User: The target is the sulfurtransferase complex subunit TusB from Gammaproteobacteria: MTDANLYLIQASFDSTTTSLAQLNAMYAPQDSVVLMGDAVLHQHHPLCAQLDKIYVLENDAEILNGHLAKNVHPIDYAAFATLCLAHQRCISLK

The starting antibody Fv is: VH: QITLKESGPTLVKPTQTLTLTCTVSGFSLSDHAVHWIRQPPGKALEWLGVIYSGGYTSYNAAFMSRLTITKDNSKNQVVLTMNNMDPVDTATYYCARLNPVNPEESYWGQGTLVTVSS VL: DIQMTQSPSSLSASVGDRVTITCKASQDVRKRVAWYQQKPGKAPKLLIYDASNRKTGVPDRFSGSGYGTDFTFTISSLQPEDIATYFCQQDYDSVLTFGQGTKLEIK

Co-folded model of the target and the binder:
Amino acid sequence: MTDANLYLIQASFDSTTTSLAQLNAMYAPQDSVVLMGDAVLHQHHPLCAQLDKIYVLENDAEILNGHLAKNVHPIDYAAFATLCLAHQRCISLK
Amino acid sequence: QITLKESGPTLVKPTQTLTLTCTVSGFSLSDHAVHWIRQPPGKALEWLGVIYSGGYTSYNAAFMSRLTITKDNSKNQVVLTMNNMDPVDTATYYCARLNPVNPEESYWGQGTLVTVSS
Amino acid sequence: DIQMTQSPSSLSASVGDRVTITCKASQDVRKRVAWYQQKPGKAPKLLIYDASNRKTGVPDRFSGSGYGTDFTFTISSLQPEDIATYFCQQDYDSVLTFGQGTKLEIK
């Protein structure tokens, strides 16, 4: 989907809930979401749980110590590059 | 050309440890995750686990107590080790490069049949 | 784990027939279902992903649909080379699970 947005949730742990509310207001079914850094600790948030799939970089997945929510998928760097190239816009929510 | 090829013993005895090697070509293990998946004869495929480019591993809970996946990037090899084999573990074992972002990037080895019997 | 249950387990059809195979997930997997073709002694070959997207190079007689728990795979006009086992797979959960397969034969 060339018109889809890629959302990078890069907020601090404390501000990630605000970023997820912003995401919810903007999100369309064809969009993709990546949780990055400390934001991955919010993987069970209801706004995350409603999404088809959430990606996390493999290095950020280590923070979760094997406790992945079902719709959360670790991706390698090549898959992340594919994701970035497949979307019209990349939007960072910090 | 992207290829994956499984190699190792075709027959093991119950209680023995299985070691299988997946040799990859056409891509770097420093960039791509590799999965192990098996198929008992006439039955559904079973996902065993994955090793990611940075070495992080994730295993199917049904197998994690006896399963280890390791790799050597410089040798282009991913290694499956499964302890305490049982006749129910008889299956064709595949390694695969899969991409959850783009499922069209689906590359499977030819598979190797491992028989577990006395 | 999310269980994928296929039906039928086997079927026979004539060249030119429309063939339909269904897959039911034990819980909501959104659109995250793929369909594979597997011929004897060969690795699975991906045909359909995300319920309805045909992999590049797959003939357009192959199609899929569904969302949530109920998924359908269709061959619109069966060809002799389509003899194989077909199965679904979910990737909503990173613990991948597969249907038990449908063996398709030409009568």
């Amino acid at each position: 989907m060339t018109d889809a947005n890629l959302y990078l949730i890069q907020a601090s742990f404390d501000s990630t809930t605000t970023s997820l509310a912003q995401l919810n207001a903007m999100y369309a079914p064809q969009d993709s979401v990546v949780l990055m850094g400390d934001a991955v600790l919010h993987q069970h948030h209801p706004l995350c749980a409603q999404l088809d799939k959430i990606y996390v970089l493999e290095n950020d997945a280590e923070i979760l110590n094997g406790h992945l929510a079902k719709n959360v998928h670790p991706i390698d760097y090549a898959a992340f590059a594919t994701l970035c190239l497949a979307h019209q816009r990349c939007i960072s929510l910090k | 050309q992207i290829t994956l090829k499984e190699s190792g013993p075709t027959l093991v005895k119950p209680t023995q440890t299985l070691t299988l090697t997946c040799t990859v070509s056409g891509f770097s293990l420093s960039d791509h995750a590799v999965h192990w998946i098996r198929q008992p004869p006439g039955k559904a495929l079973e996902w065993l686990g994955v090793i990611y480019s940075g070495g992080y591993t994730s295993y199917n809970a049904a197998f994690m107590s006896r399963l280890t996946i390791t790799k050597d990037n410089s040798k282009n090899q991913v290694v499956l080790t499964m302890n305490n084999m049982d006749p129910v573990d008889t299956a064709t074992y595949y390694c695969a490069r899969l991409n959850p972002v783009n499922p069209e990037e689906s590359y499977w080895g030819q598979g190797t049949l491992v028989t577990v019997s006395s | 784990d999310i269980q994928m249950t296929q039906s039928p387990s086997s079927l026979s059809a004539s060249v030119g027939d429309r063939v339909t195979i269904t897959c039911k997930a034990s819980q909501d997997v959104r659109k995250r279902v793929a369909w594979y073709q597997q011929k004897p002694g060969k690795a699975p070959k991906l045909l359909i992903y995300d319920a309805s997207n045909r992999k590049t190079g797959v003939p357009d007689r192959f199609s899929g649909s569904g969302y949530g728990t109920d998924f359908t795979f269709t061959i619109s006009s069966l060809q002799p080379e389509d003899i194989a086992t077909y199965f679904c797979q979910q990737d909503y959960d990173s613990v991948l699970t597969f249907g038990q397969g449908t063996k398709l034969e030409i009568k």

Where do they meet?

Reply: The heavy chain reaches TusB's Tyr55, Glu58 and the region from Pro74 to Leu83, while the light chain covers Ala49 to Lys53 and Lys70 to His73. Antibody residues carry H: or L:, target residues have no prefix, and numbering is sequential along each chain. All structures and binding effects here are computed estimates, not measurements.

User: Is the H:G54I mutant going to bind TusB worse?

Reply: No, it is predicted to bind better. This CDR-H2 position keeps its backbone hydrogen bond to Glu58, and isoleucine adds packing against Glu58, Asn59 and Tyr77, probably filling space that glycine leaves empty. It becomes the working design.

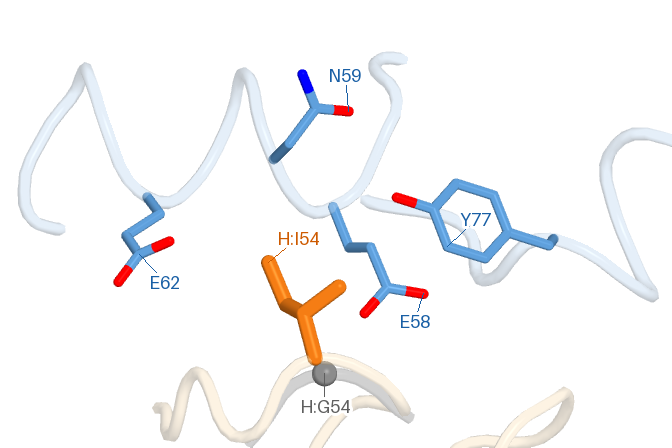
H:G54I, with the old residue gray, the new one orange, and target Glu58, Asn59, Glu62 and Tyr77 blue. Here and below, any dashes link polar atoms that lie close in one sampled model; the description keeps to bonds found in a majority of the models.

User: Label H:A33V plus L:D93K as a gain, a loss or neutral for binding.

Reply: A large predicted loss, with no reliable pose. H:Ala33 sits against Asp76, where valine may be too bulky, and L:Asp93 touches Lys70, which could repel a lysine. Either mutation could be responsible.

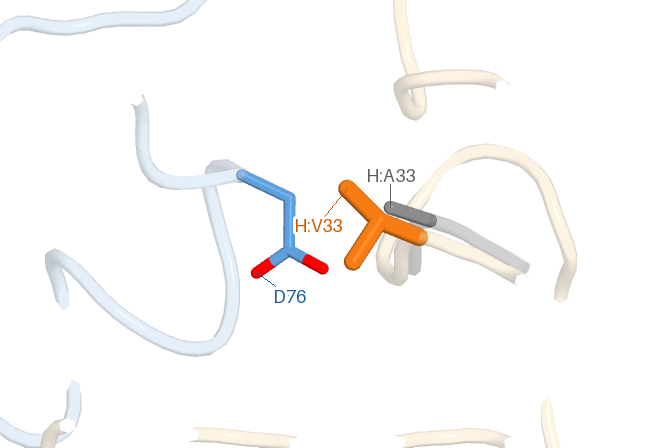
H:A33V overlaid on the earlier pose, beside target Asp76.

User: Would H:S53D compromise the antibody's hold?

Reply: Yes, severely, in the prediction. H:Ser53 hydrogen-bonds to Glu58 through both backbone and side chain. The mutant cannot be placed with confidence, plausibly because it brings two negative charges together.

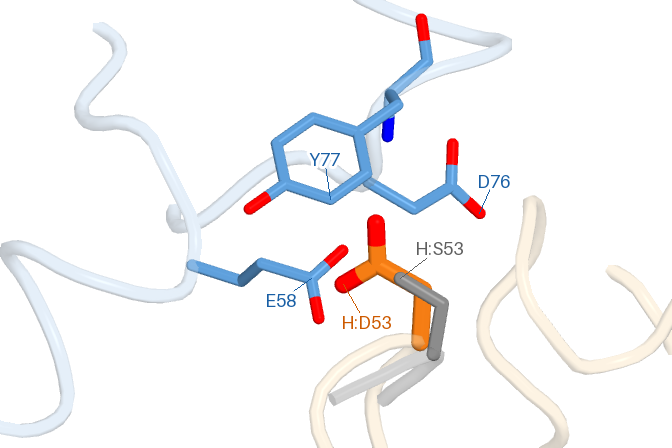
H:S53D overlaid on the earlier pose, near target Glu58, Asp76 and Tyr77.

User: How would H:V101F change the interaction?

Reply: It is expected to weaken it greatly. In CDR-H3, H:Val101 nestles among Tyr55, Ala79, Thr82 and Leu83. Phenylalanine is also hydrophobic but probably too large, and no dependable pose emerges.

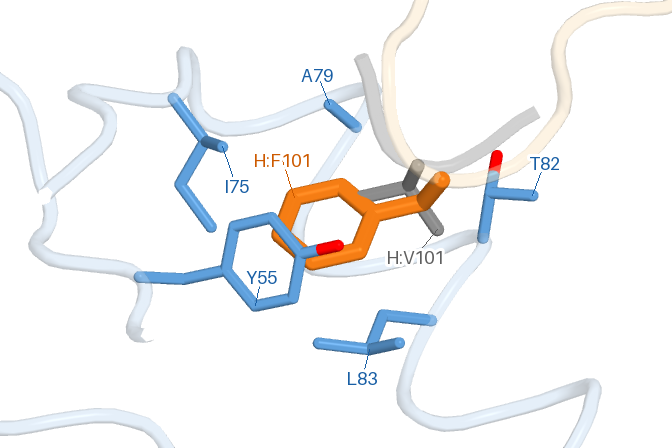
H:V101F among target Tyr55, Ala79, Thr82 and Leu83.

User: Is H:I54Y going to bind worse?

Reply: Yes, far worse by prediction, leaving the docking uncertain. The space by Glu58, Asn59 and Tyr77 seems to reward isoleucine over glycine without accommodating a long, rigid aromatic group.

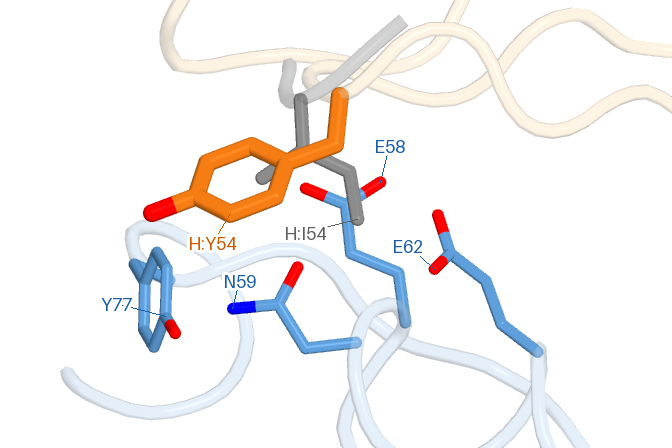
H:I54Y beside target Glu58, Asn59, Glu62 and Tyr77.

User: Is H:S53W a gain, a loss or neutral?

Reply: A large computed loss, without a trustworthy pose. Tryptophan removes the hydroxyl that bonds to Glu58 and adds considerable bulk. Together with the aspartate result, this suggests a need for a small hydrogen-bond donor.

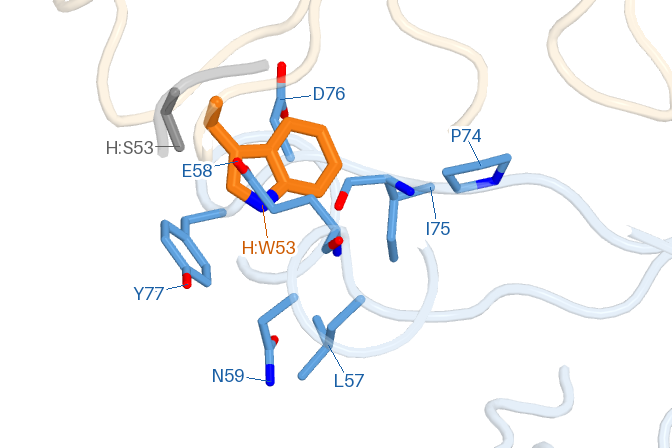
H:S53W overlaid on the earlier pose, near target Glu58, Asp76 and Tyr77.

User: Would H:Y52L loosen the hold?

Reply: Yes, the predicted hold is much weaker. H:Tyr52 in CDR-H2 lies against Glu58 and Pro74. Leucine presumably cannot reproduce the ring's flat surface, and its own contacts are uncertain.

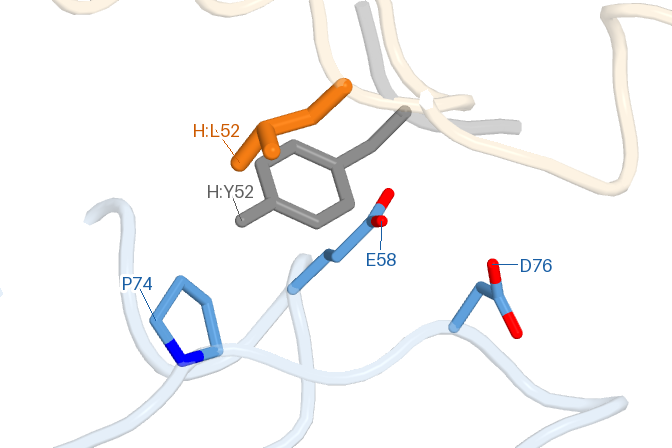
H:Y52L beside target Glu58, Pro74 and Asp76.

User: How would H:Y52T with L:D91S change the interaction?

Reply: They weaken the modelled interaction sharply, and no clear pose remains. The ring on Glu58 and Pro74 goes, as does the charge that lets L:Asp91 form a salt bridge with Lys53. Their separate costs are unknown.

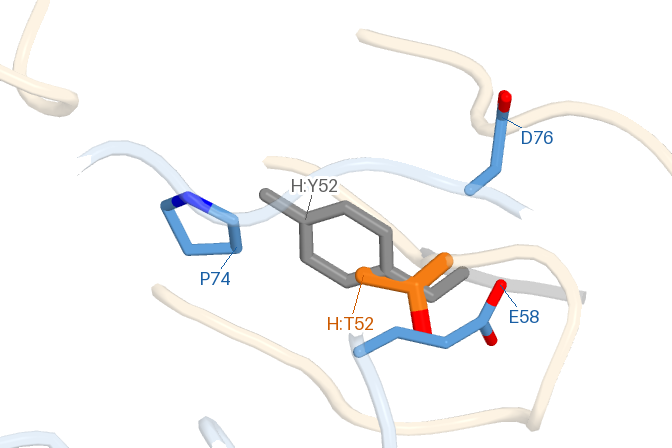
H:Y52T overlaid on the earlier pose, with target Glu58, Pro74 and Asp76.

User: Is H:S53I with L:S94M going to bind worse?

Reply: Yes, predicted binding is far worse, with no credible placement. Isoleucine lacks serine's hydroxyl for Glu58, while methionine enlarges a CDR-L3 residue touching His73. The first fits the other H:Ser53 results, but the second may contribute.

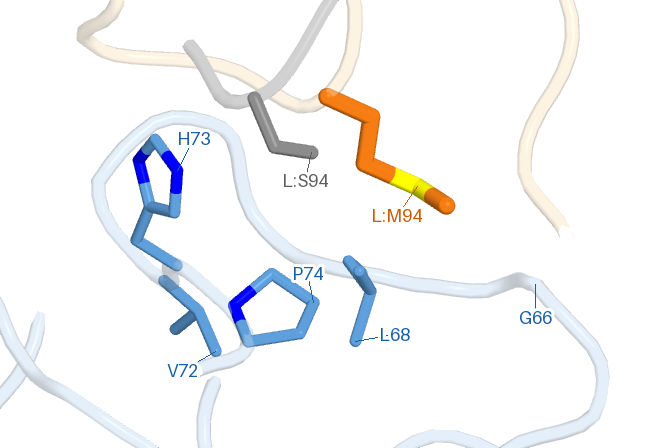
L:S94M overlaid on the earlier pose, near target Leu68, Val72, His73 and Pro74.

User: How would you label H:Y52N with L:Y92F?

Reply: As a large predicted loss, with the pose unresolved. Asparagine removes the H:Tyr52 ring, and phenylalanine strips the hydroxyl from L:Tyr92, which rests on Lys70 and Asn71. The pair cannot show whether that hydroxyl matters.

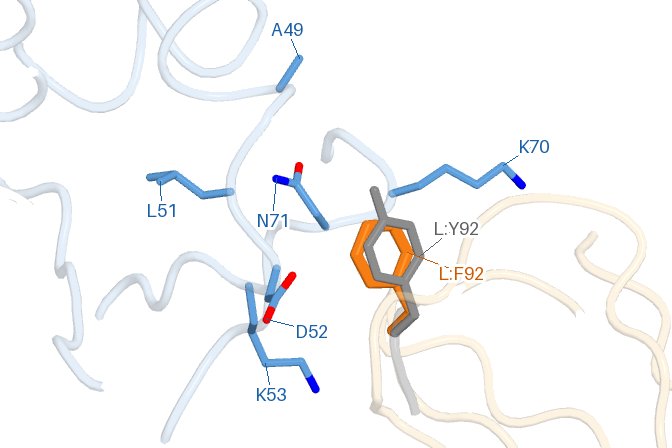
L:Y92F overlaid on the earlier pose, near target Leu51, Asp52, Lys70 and Asn71.

User: Would L:D93E compromise the hold?

Reply: Yes, a weaker hold is expected. Glutamate keeps the packing on Lys70 and adds a salt bridge to it, but neighbouring L:Ser94 loses contact with His73. The new charge pair may not repay that disturbance, so the working design still carries only H:G54I.

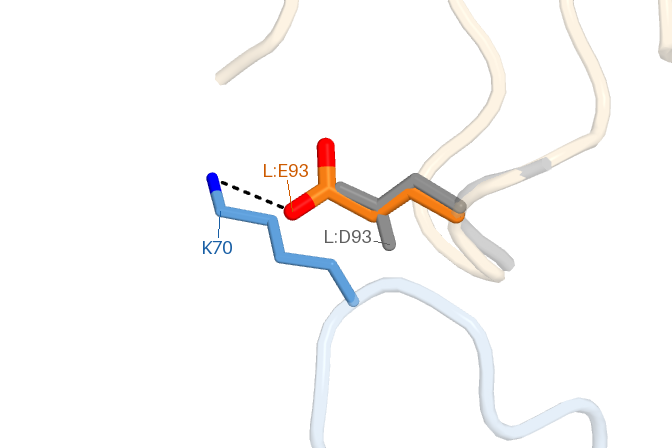
L:D93E beside target Lys70.

User: What would L:R32F do to the interaction?

Reply: It is predicted to strengthen it. L:Arg32 in CDR-L1 holds a positive charge close to Lys53. Phenylalanine removes that likely repulsion and packs against both Asp52 and Lys53, while L:Arg30 gains a hydrogen bond to the Leu51 backbone. The mutation joins the working design.

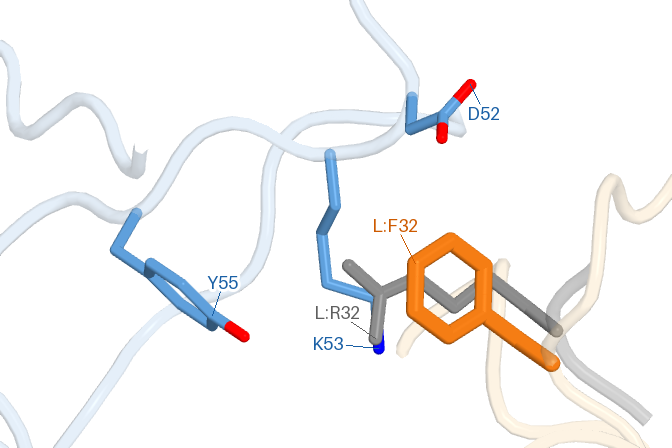
L:R32F with target Asp52, Lys53 and Tyr55.

User: Is H:Y52K going to bind worse?

Reply: Yes, much worse as modelled. Lysine still touches Glu58 and forms a salt bridge with Glu62, but gives up Pro74. Nearby heavy-chain contacts with Asp76, Tyr77 and Ala78 also disappear. Charge seems a poor substitute for this ring.

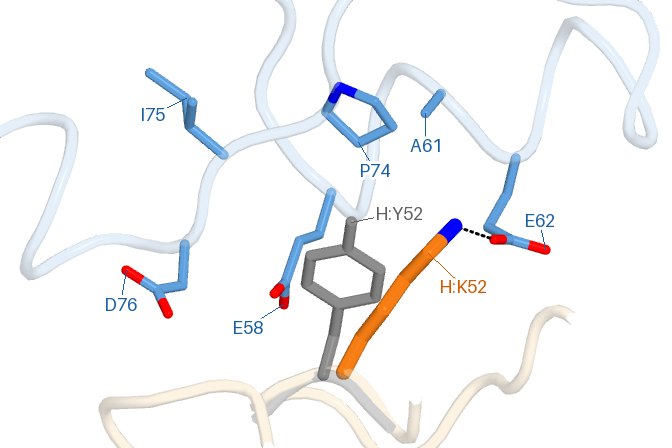
H:Y52K near target Glu58, Glu62 and Pro74.

User: Gain, loss or neutral for L:S94V?

Reply: Neutral, by prediction. Valine touches His73 as serine does. H:Pro100 gains a backbone hydrogen bond to Lys53, while CDR-H1 loses some contact with Asp76 and Ala78, perhaps an even trade. The working design keeps serine.

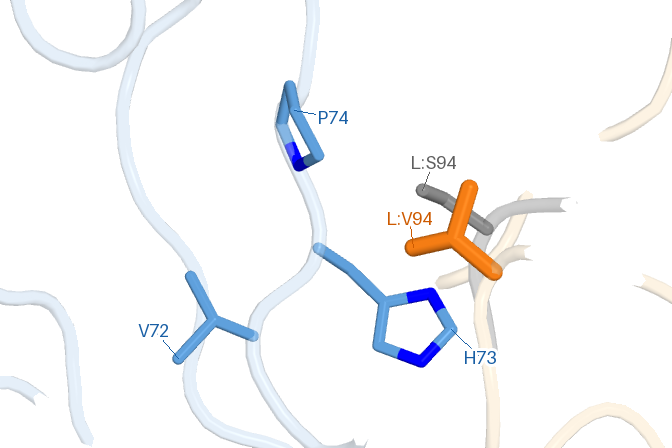
L:S94V beside target Val72, His73 and Pro74.

User: Would H:Y56S with L:F32Y compromise the hold?

Reply: Unlikely; the predicted hold tightens. H:Tyr56 packs against Ala61 and Glu62 and bonds to the Gly66 backbone, whereas serine makes no lasting contact. L:Tyr32 keeps the ring packing and adds a hydrogen bond to Asp52. Elsewhere, H:Pro100 gains hydrogen bonds to Lys53 and Tyr55, and L:Arg30 to Gln50, while CDR-H1 sheds contacts with Asp76 and Ala78. Both mutations enter the working design.

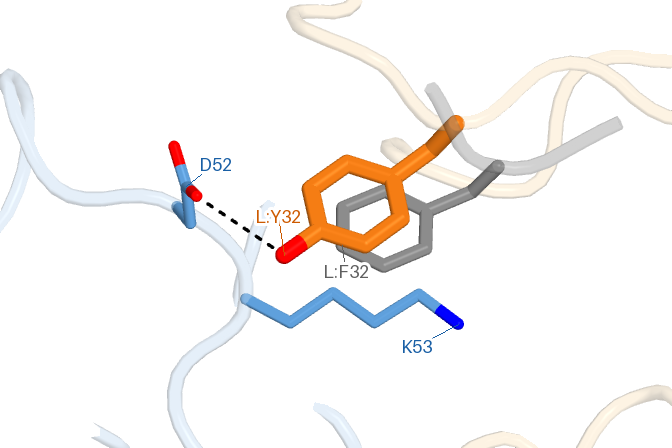
L:F32Y beside target Asp52 and Lys53.

User: How would the reversal L:Y32F change the interaction?

Reply: The computed interaction hardly changes. The hydrogen bond to Asp52 goes, but packing on Asp52 and Lys53 stays. This points to H:Y56S as the main source of the previous gain, although its own lost contacts do not explain why. The working design retains tyrosine.

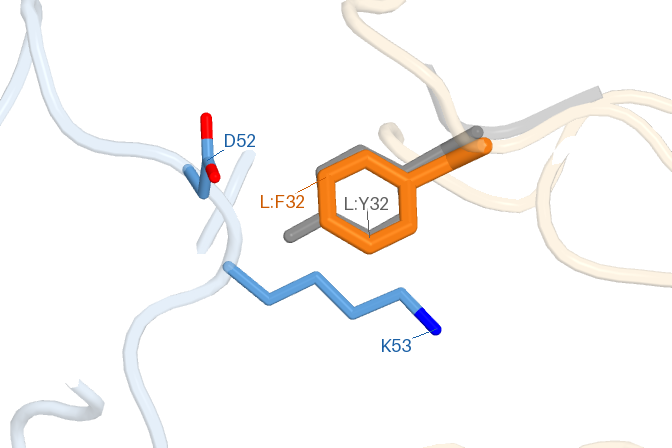
L:Y32F beside target Asp52 and Lys53.

User: Is H:P100F going to bind worse?

Reply: Yes, it is predicted to. Phenylalanine preserves the contacts with Lys53 and His73 but loses the backbone hydrogen bond to Tyr55, and L:Tyr92 loses its bond to Leu51. New contacts elsewhere with Lys70, Asp76 and Ala79 do not compensate. Proline, which may hold CDR-H3 in a suitable shape, stays.

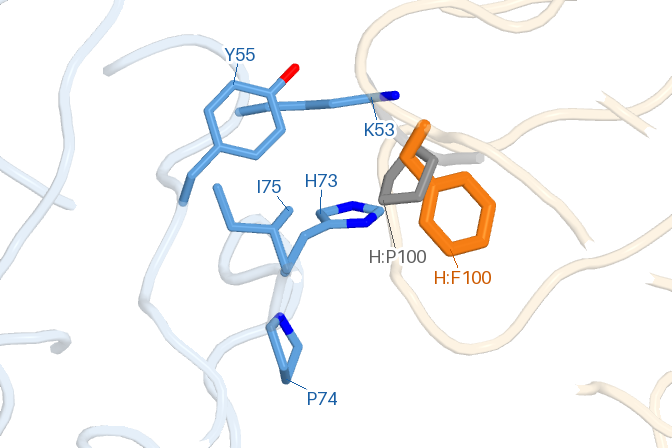
H:P100F near target Lys53, Tyr55 and His73.

User: Which design ranks best overall?

Reply: The one carrying H:G54I, H:Y56S and L:R32Y, which has a confidently modelled interface and is predicted to bind far better than the start: VH: QITLKESGPTLVKPTQTLTLTCTVSGFSLSDHAVHWIRQPPGKALEWLGVIYSIGSTSYNAAFMSRLTITKDNSKNQVVLTMNNMDPVDTATYYCARLNPVNPEESYWGQGTLVTVSS VL: DIQMTQSPSSLSASVGDRVTITCKASQDVRKYVAWYQQKPGKAPKLLIYDASNRKTGVPDRFSGSGYGTDFTFTISSLQPEDIATYFCQQDYDSVLTFGQGTKLEIK

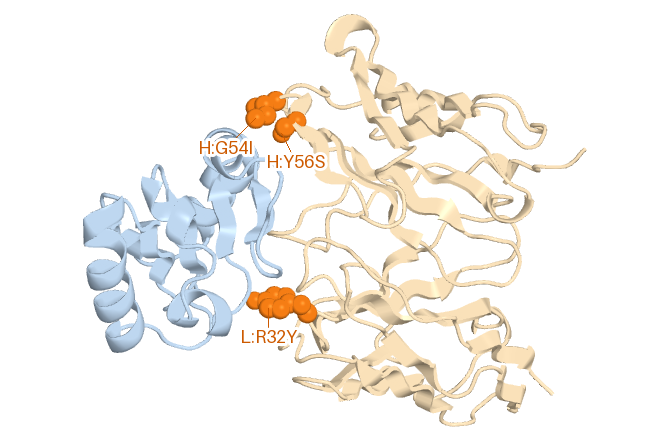
The final complex, with TusB pale blue, the antibody pale orange, and side chains that differ from the start as orange spheres.

User: What does TusB want from a binder?

Reply: Around Glu58, the predictions favor an aromatic ring at H:Tyr52, a small hydrogen-bond donor at H:Ser53 and a medium aliphatic side chain at H:Ile54. Nearby, H:Ser56 appears preferable to tyrosine. By Tyr55 and Leu83, they favor the compact pair H:Pro100 and H:Val101.

On the light chain, they favor tyrosine or phenylalanine at L:32, against Asp52 and Lys53. Salt bridges from L:Arg30 to Asp52 and L:Asp91 to Lys53, along with hydrogen bonds from L:Tyr92, support this patch, though no mutant isolates their value. L:Asp93 fares better than glutamate, and L:94 accepts serine or valine.

The predictions argue against a positive charge beside Lys53, aromatic bulk at H:53, H:54, H:100 or H:101, and trading existing packing for an extra salt bridge.